A proline in a loop near the target's C-terminus, followed directly by two glycines, marks this site. Beside that loop lie helices bearing both acidic and basic side chains. The target is an MmcQ/YjbR family DNA-binding protein from Microbacterium, possibly just one domain of it, and the binder is a nanobody.

Target sequence: MAAIEDVRALGTELERSYPVRVRGRLKFRVGQLVYVAFSLDESVMGFAFPKEEREALVGGDPRKFQMPSTSDLRFNWVHAELAALEPAEARELVVDAWRMVVPNKLARAYDLAHPGGPG

Starting nanobody: QVQLVESGGGSVQAGGSLRLSCAASGSISSFLVMGWYRQAPGKQRELVAAIDSDDTTKYADFVKGRFTISRDNAKNTVYLQMNSLKPEDTAVYYCKATIPAEPNSKRRVYYWGQGTQVTVSS

Co-folded model of the target and the binder:
Amino acid sequence: MAAIEDVRALGTELERSYPVRVRGRLKFRVGQLVYVAFSLDESVMGFAFPKEEREALVGGDPRKFQMPSTSDLRFNWVHAELAALEPAEARELVVDAWRMVVPNKLARAYDLAHPGGPG
Amino acid sequence: QVQLVESGGGSVQAGGSLRLSCAASGSISSFLVMGWYRQAPGKQRELVAAIDSDDTTKYADFVKGRFTISRDNAKNTVYLQMNSLKPEDTAVYYCKATIPAEPNSKRRVYYWGQGTQVTVSS
């Protein structure tokens, strides 16, 4: 079972990434782009995910993944229940989300440095 | 579905050399990263070497210039030249590939080979 502590370090360690708190909620940003955000109780992780693939992700495992709020449906965004994830699974979701908000050159440099993924 | 098949393992005396090969079922020019991992009994699987689509390489610290990773896109094969082998290099060596989940996707998927045994006698 994953918790925020399994992914917290990635918000600082990933290149150009920094954590912020906005109205009490922890978020990971690259520049002005939020690619991960946690609920106030830290049980739900919102993360950047292609909206074209989102319904399939949620439909395949609705206990793990949920559609975002109505106001967020227009964005590349989806929710996961952290406690329903394995720690390595949660880390891979964070890195995939980060790849969406950085240049391909940085994403590929990460892939070379971590050929097995974030672990 | 990508399949990876390792070969070239075997037994060798300390100080010897082996060349591992990893043949892929498709074009490796579209792969983002290919690499070699190893696992000795009772130990965790660890990175040995990796190479990306631009031929940029990464080596684990324990390699210390003894191993060289390379690839041949025409043969869809990645190689690990292992020189100055030590008994500590004894392990099963696994090939791994990192590929986009979909065309133009930023999501990654990973494929593993079944492994090849390397044994180095003192």

All structures and changes in binding described here are computed, and none has been measured. Residues are numbered sequentially along each chain, not by an antibody scheme. Every swap is made in the nanobody and judged against the current lead, initially the starting sequence.

## Design 1: position 53

What does Ser53Asn do in CDR2, where the serine has no steady contact with the target?

Prediction: Affinity is essentially unchanged, and the lead stays. Asparagine finds no steady partner either, which probably explains the indifference.

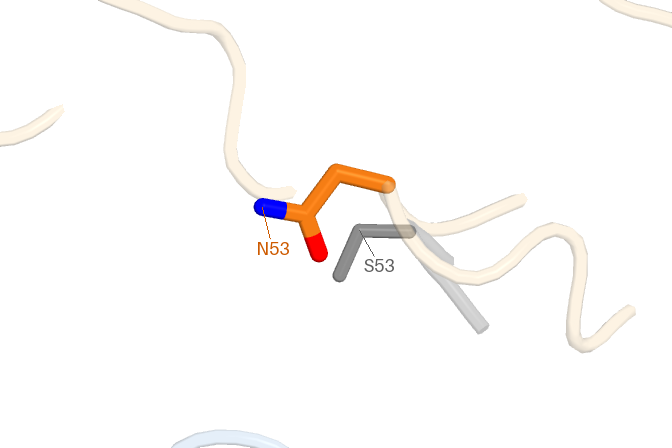
Ser53Asn, with no target residue near enough to draw; close-ups show the old side chain in gray, the new in orange and target residues in blue. The close-ups each come from a single predicted structure, whose polar contacts are dashed; some don't hold up in repeat predictions, and the text doesn't count them.

## Design 2: position 108

The binder's Arg108, in CDR3, forms a salt bridge with target Asp111 and lies against target Arg99 despite their like charges. How does Arg108His fare?

Prediction: The effect is strongly negative, and no reliable pose emerges. Histidine is shorter and mostly neutral, so it probably cannot replace the salt bridge.

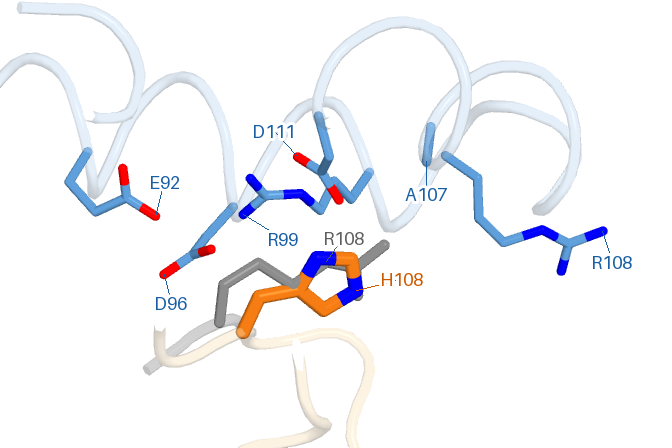
Arg108His, with target residues including Asp96, Arg99 and Asp111.

## Design 3: position 33

Val33 in CDR1 rests against target Asp111 and Leu112. What follows from Val33Tyr?

Prediction: Affinity falls steeply, and the nanobody cannot be placed with confidence. The aromatic ring may be too large for the space that valine fills.

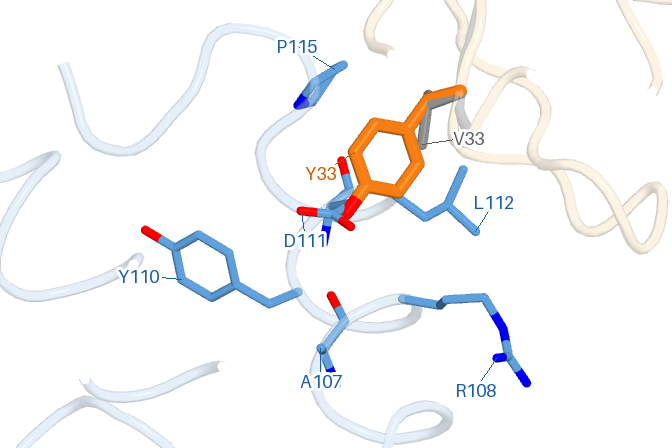
Val33Tyr laid onto the earlier design's pose, with target Asp111, Leu112 and Pro115.

## Design 4: positions 57 and 108

Thr57 in CDR2 only grazes target Leu112, while the binder's Arg108 pairs with target Asp111. What happens with Thr57Val + Arg108Trp?

Prediction: Affinity drops sharply, with no dependable pose. The swaps are not separated, but the histidine result makes the lost arginine the likelier cause.

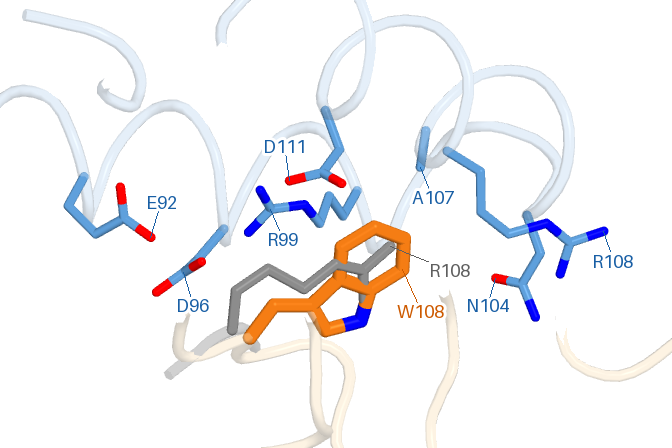
Arg108Trp, with target residues including Asp96, Arg99 and Asp111.

## Design 5: position 56

Thr56 in CDR2 sits against target Leu112. What is the effect of removing its methyl group with Thr56Ser?

Prediction: Affinity rises, and this design becomes the current lead. Serine only brushes Leu112. Dropping the branch might relieve crowding, though the contacts do not explain the gain.

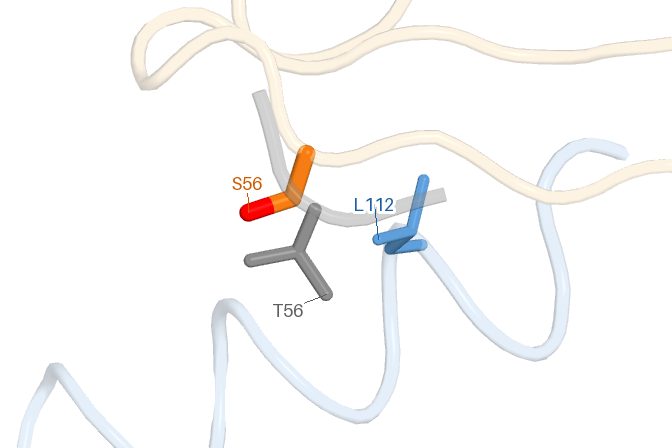
Thr56Ser beside target Leu112.

## Design 6: positions 32 and 105

Leu32 in CDR1 lightly touches target Asp111, and Ser105 in CDR3 lightly touches target Glu53. What comes of Leu32Asp + Ser105Arg?

Prediction: The effect is large and negative, leaving no trustworthy pose. The new aspartate could repel Asp111, or the arginine could disturb CDR3; either swap may be responsible.

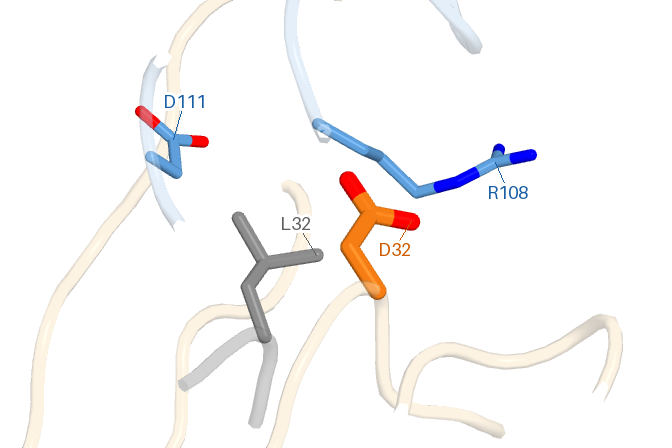
Leu32Asp near target Arg108 and Asp111.

## Design 7: position 105

What about Ser105Ala, which removes the hydroxyl from this serine at the edge of target Glu53?

Prediction: Affinity falls. Alanine makes no steady contact. Elsewhere, binder Lys106 loses its hydrogen bond to target Val102, Arg107 leaves target Phe49, and Ser53 loses its bond to target Arg108. The serine may therefore help hold CDR3 in shape.

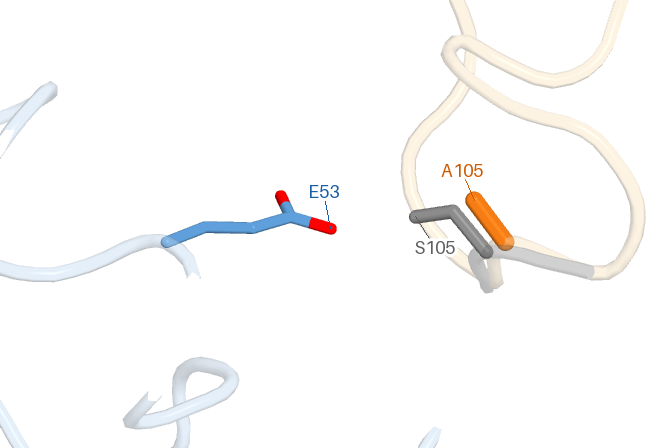
Ser105Ala beside target Glu53.

## Design 8: position 102

Glu102 in CDR3 makes glancing contact with target Glu53, another acid. How does Glu102Asn compare?

Prediction: There is no appreciable change, so the swap is not kept. Asparagine touches Glu53 just as lightly, suggesting that any repulsion there matters little.

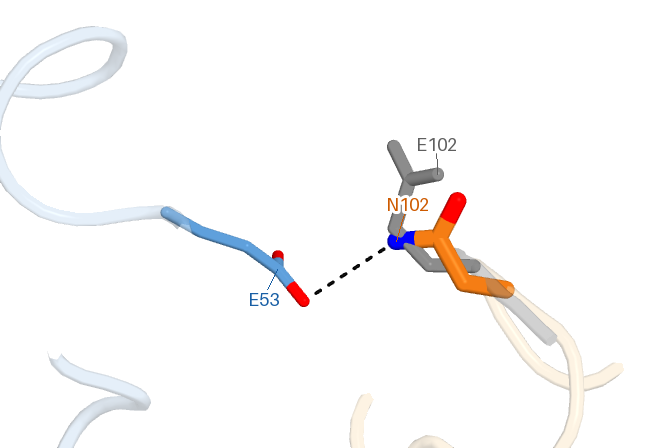
Glu102Asn beside target Glu53.

## Design 9: position 104

The binder's Asn104, in CDR3, has no lasting target contact. What does Asn104Gly do?

Prediction: Affinity holds level, and the lead stays. Glycine also has no partner, so this side chain seems dispensable. A salt bridge between binder Asp54 and target Arg108 disappears without evident cost.

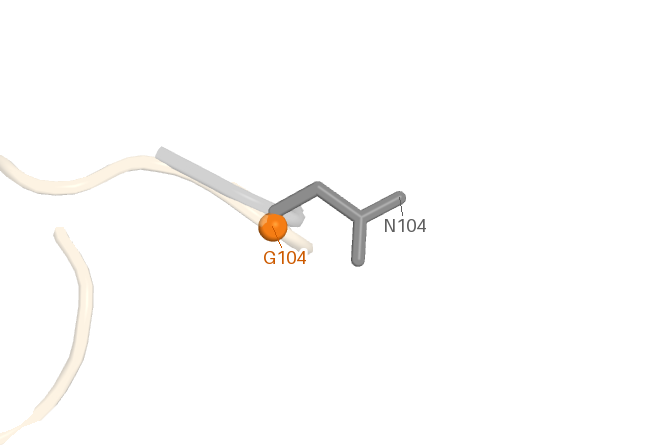
Asn104Gly, with no target residue close enough to draw.

## Design 10: positions 51 and 110

Ile51 in CDR2 skims target Leu112. The binder's Tyr110, in CDR3, lies against target Glu92 and Gly117 and hydrogen-bonds to Glu92. Where does Ile51Leu + Tyr110Lys leave things?

Prediction: Affinity falls a long way. Leucine still skims Leu112, and lysine forms a salt bridge with Glu92, but the ring's packing is gone. Binder Lys96 shifts its hydrogen bond from the backbone of target Gly116 to that of Pro115, which binder Thr98 releases. Plausibly a charge pair cannot replace the ring, although Ile51Leu may contribute.

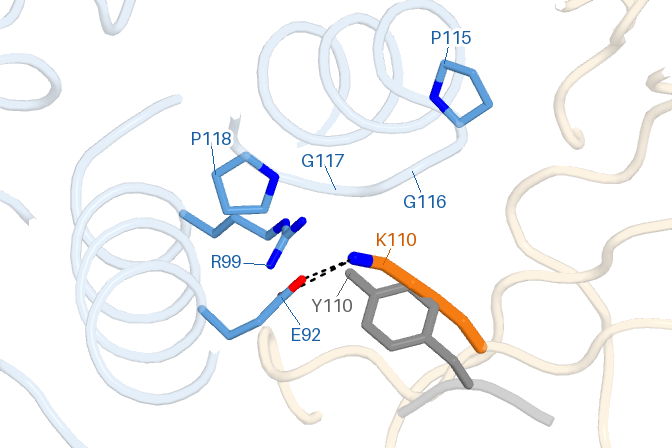
Tyr110Lys, with target Glu92, Arg99 and the loop from Pro115 to Pro118.

## Design 11: positions 53 and 107

In the current lead, Ser53 hydrogen-bonds to target Arg108. Arg107 in CDR3 packs against target Phe49 and Asp96 and forms a salt bridge with target Glu53. What does Ser53Ile + Arg107Asn bring?

Prediction: The effect is heavily negative. Isoleucine merely grazes target Arg108, and asparagine keeps only the Asp96 contact. Binder Tyr37 and Thr98 also let go of target Pro115. Losing arginine's reach and charge is a likely cause, but neither swap is tested alone.

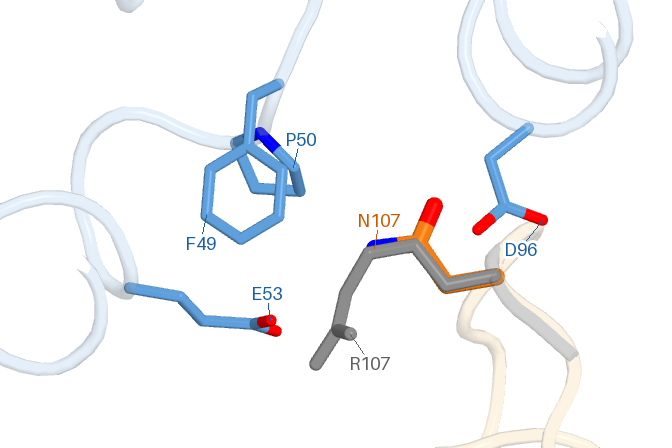
Arg107Asn, with target Phe49, Pro50, Glu53 and Asp96.

## Design 12: position 56

Ser56 makes only faint contact with target Leu112. How does adding a charge through Ser56Asp turn out?

Prediction: Affinity is about the same, and serine stays. Aspartate touches Leu112 just as faintly, so the position seems to accept small polar residues. Binder Tyr37 and Thr98 again lose their Pro115 contacts, here without apparent penalty.

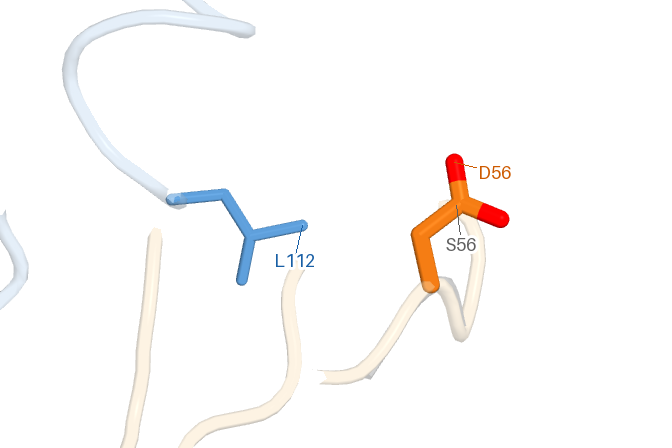
Ser56Asp beside target Leu112.

## Design 13: position 108

Besides pairing with target Asp111 and lying against Arg99, the binder's Arg108 now makes a backbone hydrogen bond with target Asp96. What is the result of Arg108Val?

Prediction: Affinity falls markedly. Valine retains only the packing against Arg99. Binder Ser105 gains a hydrogen bond to target Glu53, while Lys58 loses its bond to target Ala113. Histidine, tryptophan and valine all lack a long, charged arm, which points to the Asp111 salt bridge as the common loss.

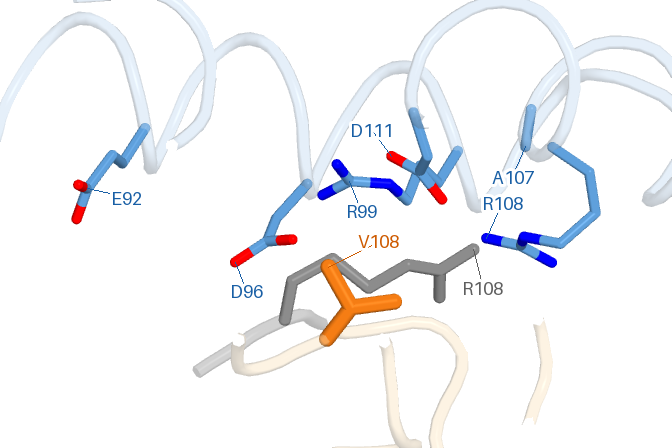
Arg108Val, with target residues including Asp96, Arg99 and Asp111.

## Design 14: positions 58 and 106

Lys58 in CDR2 touches target Ala113 and hydrogen-bonds to its backbone. Lys106 in CDR3 lies along target Arg99, Met100 and Asn104, bonding to Asn104 and the backbones of Arg99 and Val102. What happens with Lys58Asn + Lys106Arg?

Prediction: The effect is positive, and both swaps enter the current lead. Asn58 packs against target Leu112 and bonds to the backbones of Leu112 and Ala113. Arg106 keeps the lysine's contacts except the hydrogen bond to Asn104. A short amide and a broad guanidinium both suit exposed backbone groups, and neither can be credited alone.

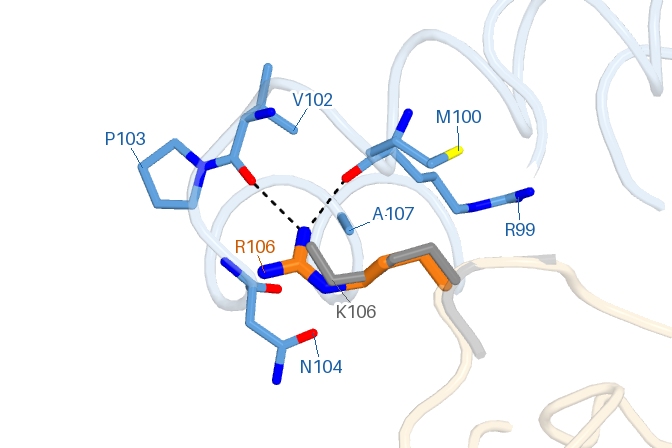
Lys106Arg, with target residues including Arg99, Met100, Val102 and Asn104.

## Design 15: position 110

The binder's Tyr110 rests on target Glu92 and Gly117. What does Tyr110Ala do?

Prediction: Affinity plunges, and no convincing pose remains. Together with the lysine design, this suggests that the broad ring is needed to cover the target's glycine-containing loop.

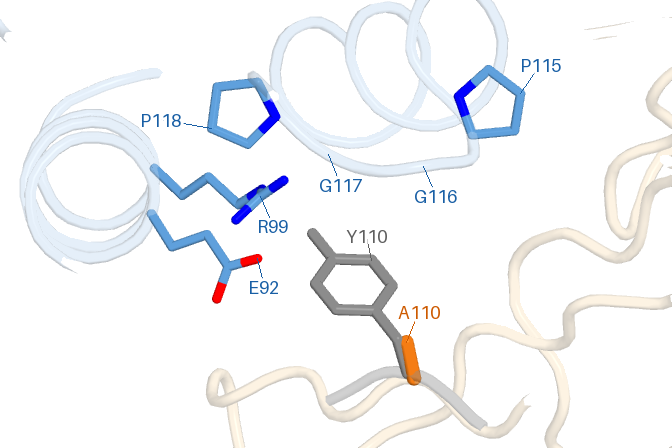
Tyr110Ala laid onto the earlier design's pose, with target Glu92, Arg99 and Pro115 to Pro118.

## Design 16: position 98

Thr98 in CDR3 hydrogen-bonds to the backbone of target Pro115. How does Thr98Ala fare?

Prediction: Affinity rises, making this the current lead. Alanine scarcely meets Pro115. On the binder, Ala50 gains packing against target Leu112, Asp52 a salt bridge with target Arg108, and Tyr110 a hydrogen bond to target Arg99. Meanwhile, binder Lys96 loses its bond to target Gly116, and binder Arg108 its packing against Asp111. The smaller side chain may let the interface settle differently.

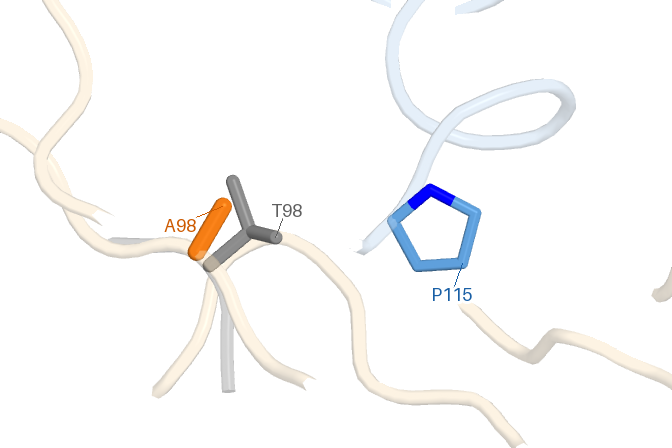
Thr98Ala beside target Pro115.

## What the target wants

The best design overall carries Thr56Ser + Lys58Asn + Thr98Ala + Lys106Arg. Its predicted affinity is far above the starting nanobody's, and its interface is modelled with confidence.

Final nanobody: QVQLVESGGGSVQAGGSLRLSCAASGSISSFLVMGWYRQAPGKQRELVAAIDSDDSTNYADFVKGRFTISRDNAKNTVYLQMNSLKPEDTAVYYCKAAIPAEPNSRRRVYYWGQGTQVTVSS

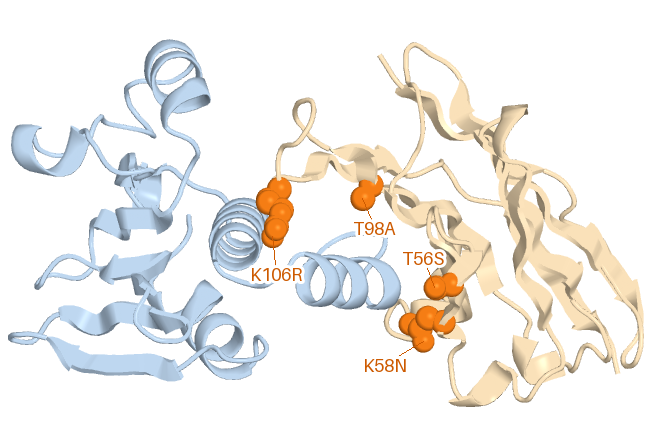
The whole final complex, with the target in pale blue, the binder in pale orange and side chains that differ from the start as orange spheres.

The predictions favor long, positively charged side chains in CDR3. Binder Arg108 pairs with target Asp111, Arg107 reaches target Glu53 and Phe49, and Arg106 bonds to the target backbone at Arg99 and Val102. Binder Asp52 and Asp54 supply the opposite charge for target Arg108.

Around target Leu112 and the Pro115 loop, the predictions favor close packing. Binder Val33, Tyr37, Leu47 and Ala50 surround the proline, Tyr110 covers the loop, and Asn58 bonds to the Leu112 backbone. Small side chains suit binder positions 56 and 98, serine is preferred at 105, and 102 and 104 tolerate the swaps tried.

The predictions argue against a bulky ring at binder position 33, against losing the ring at 110, and against replacing the arginine at 108 or, less certainly, at 107.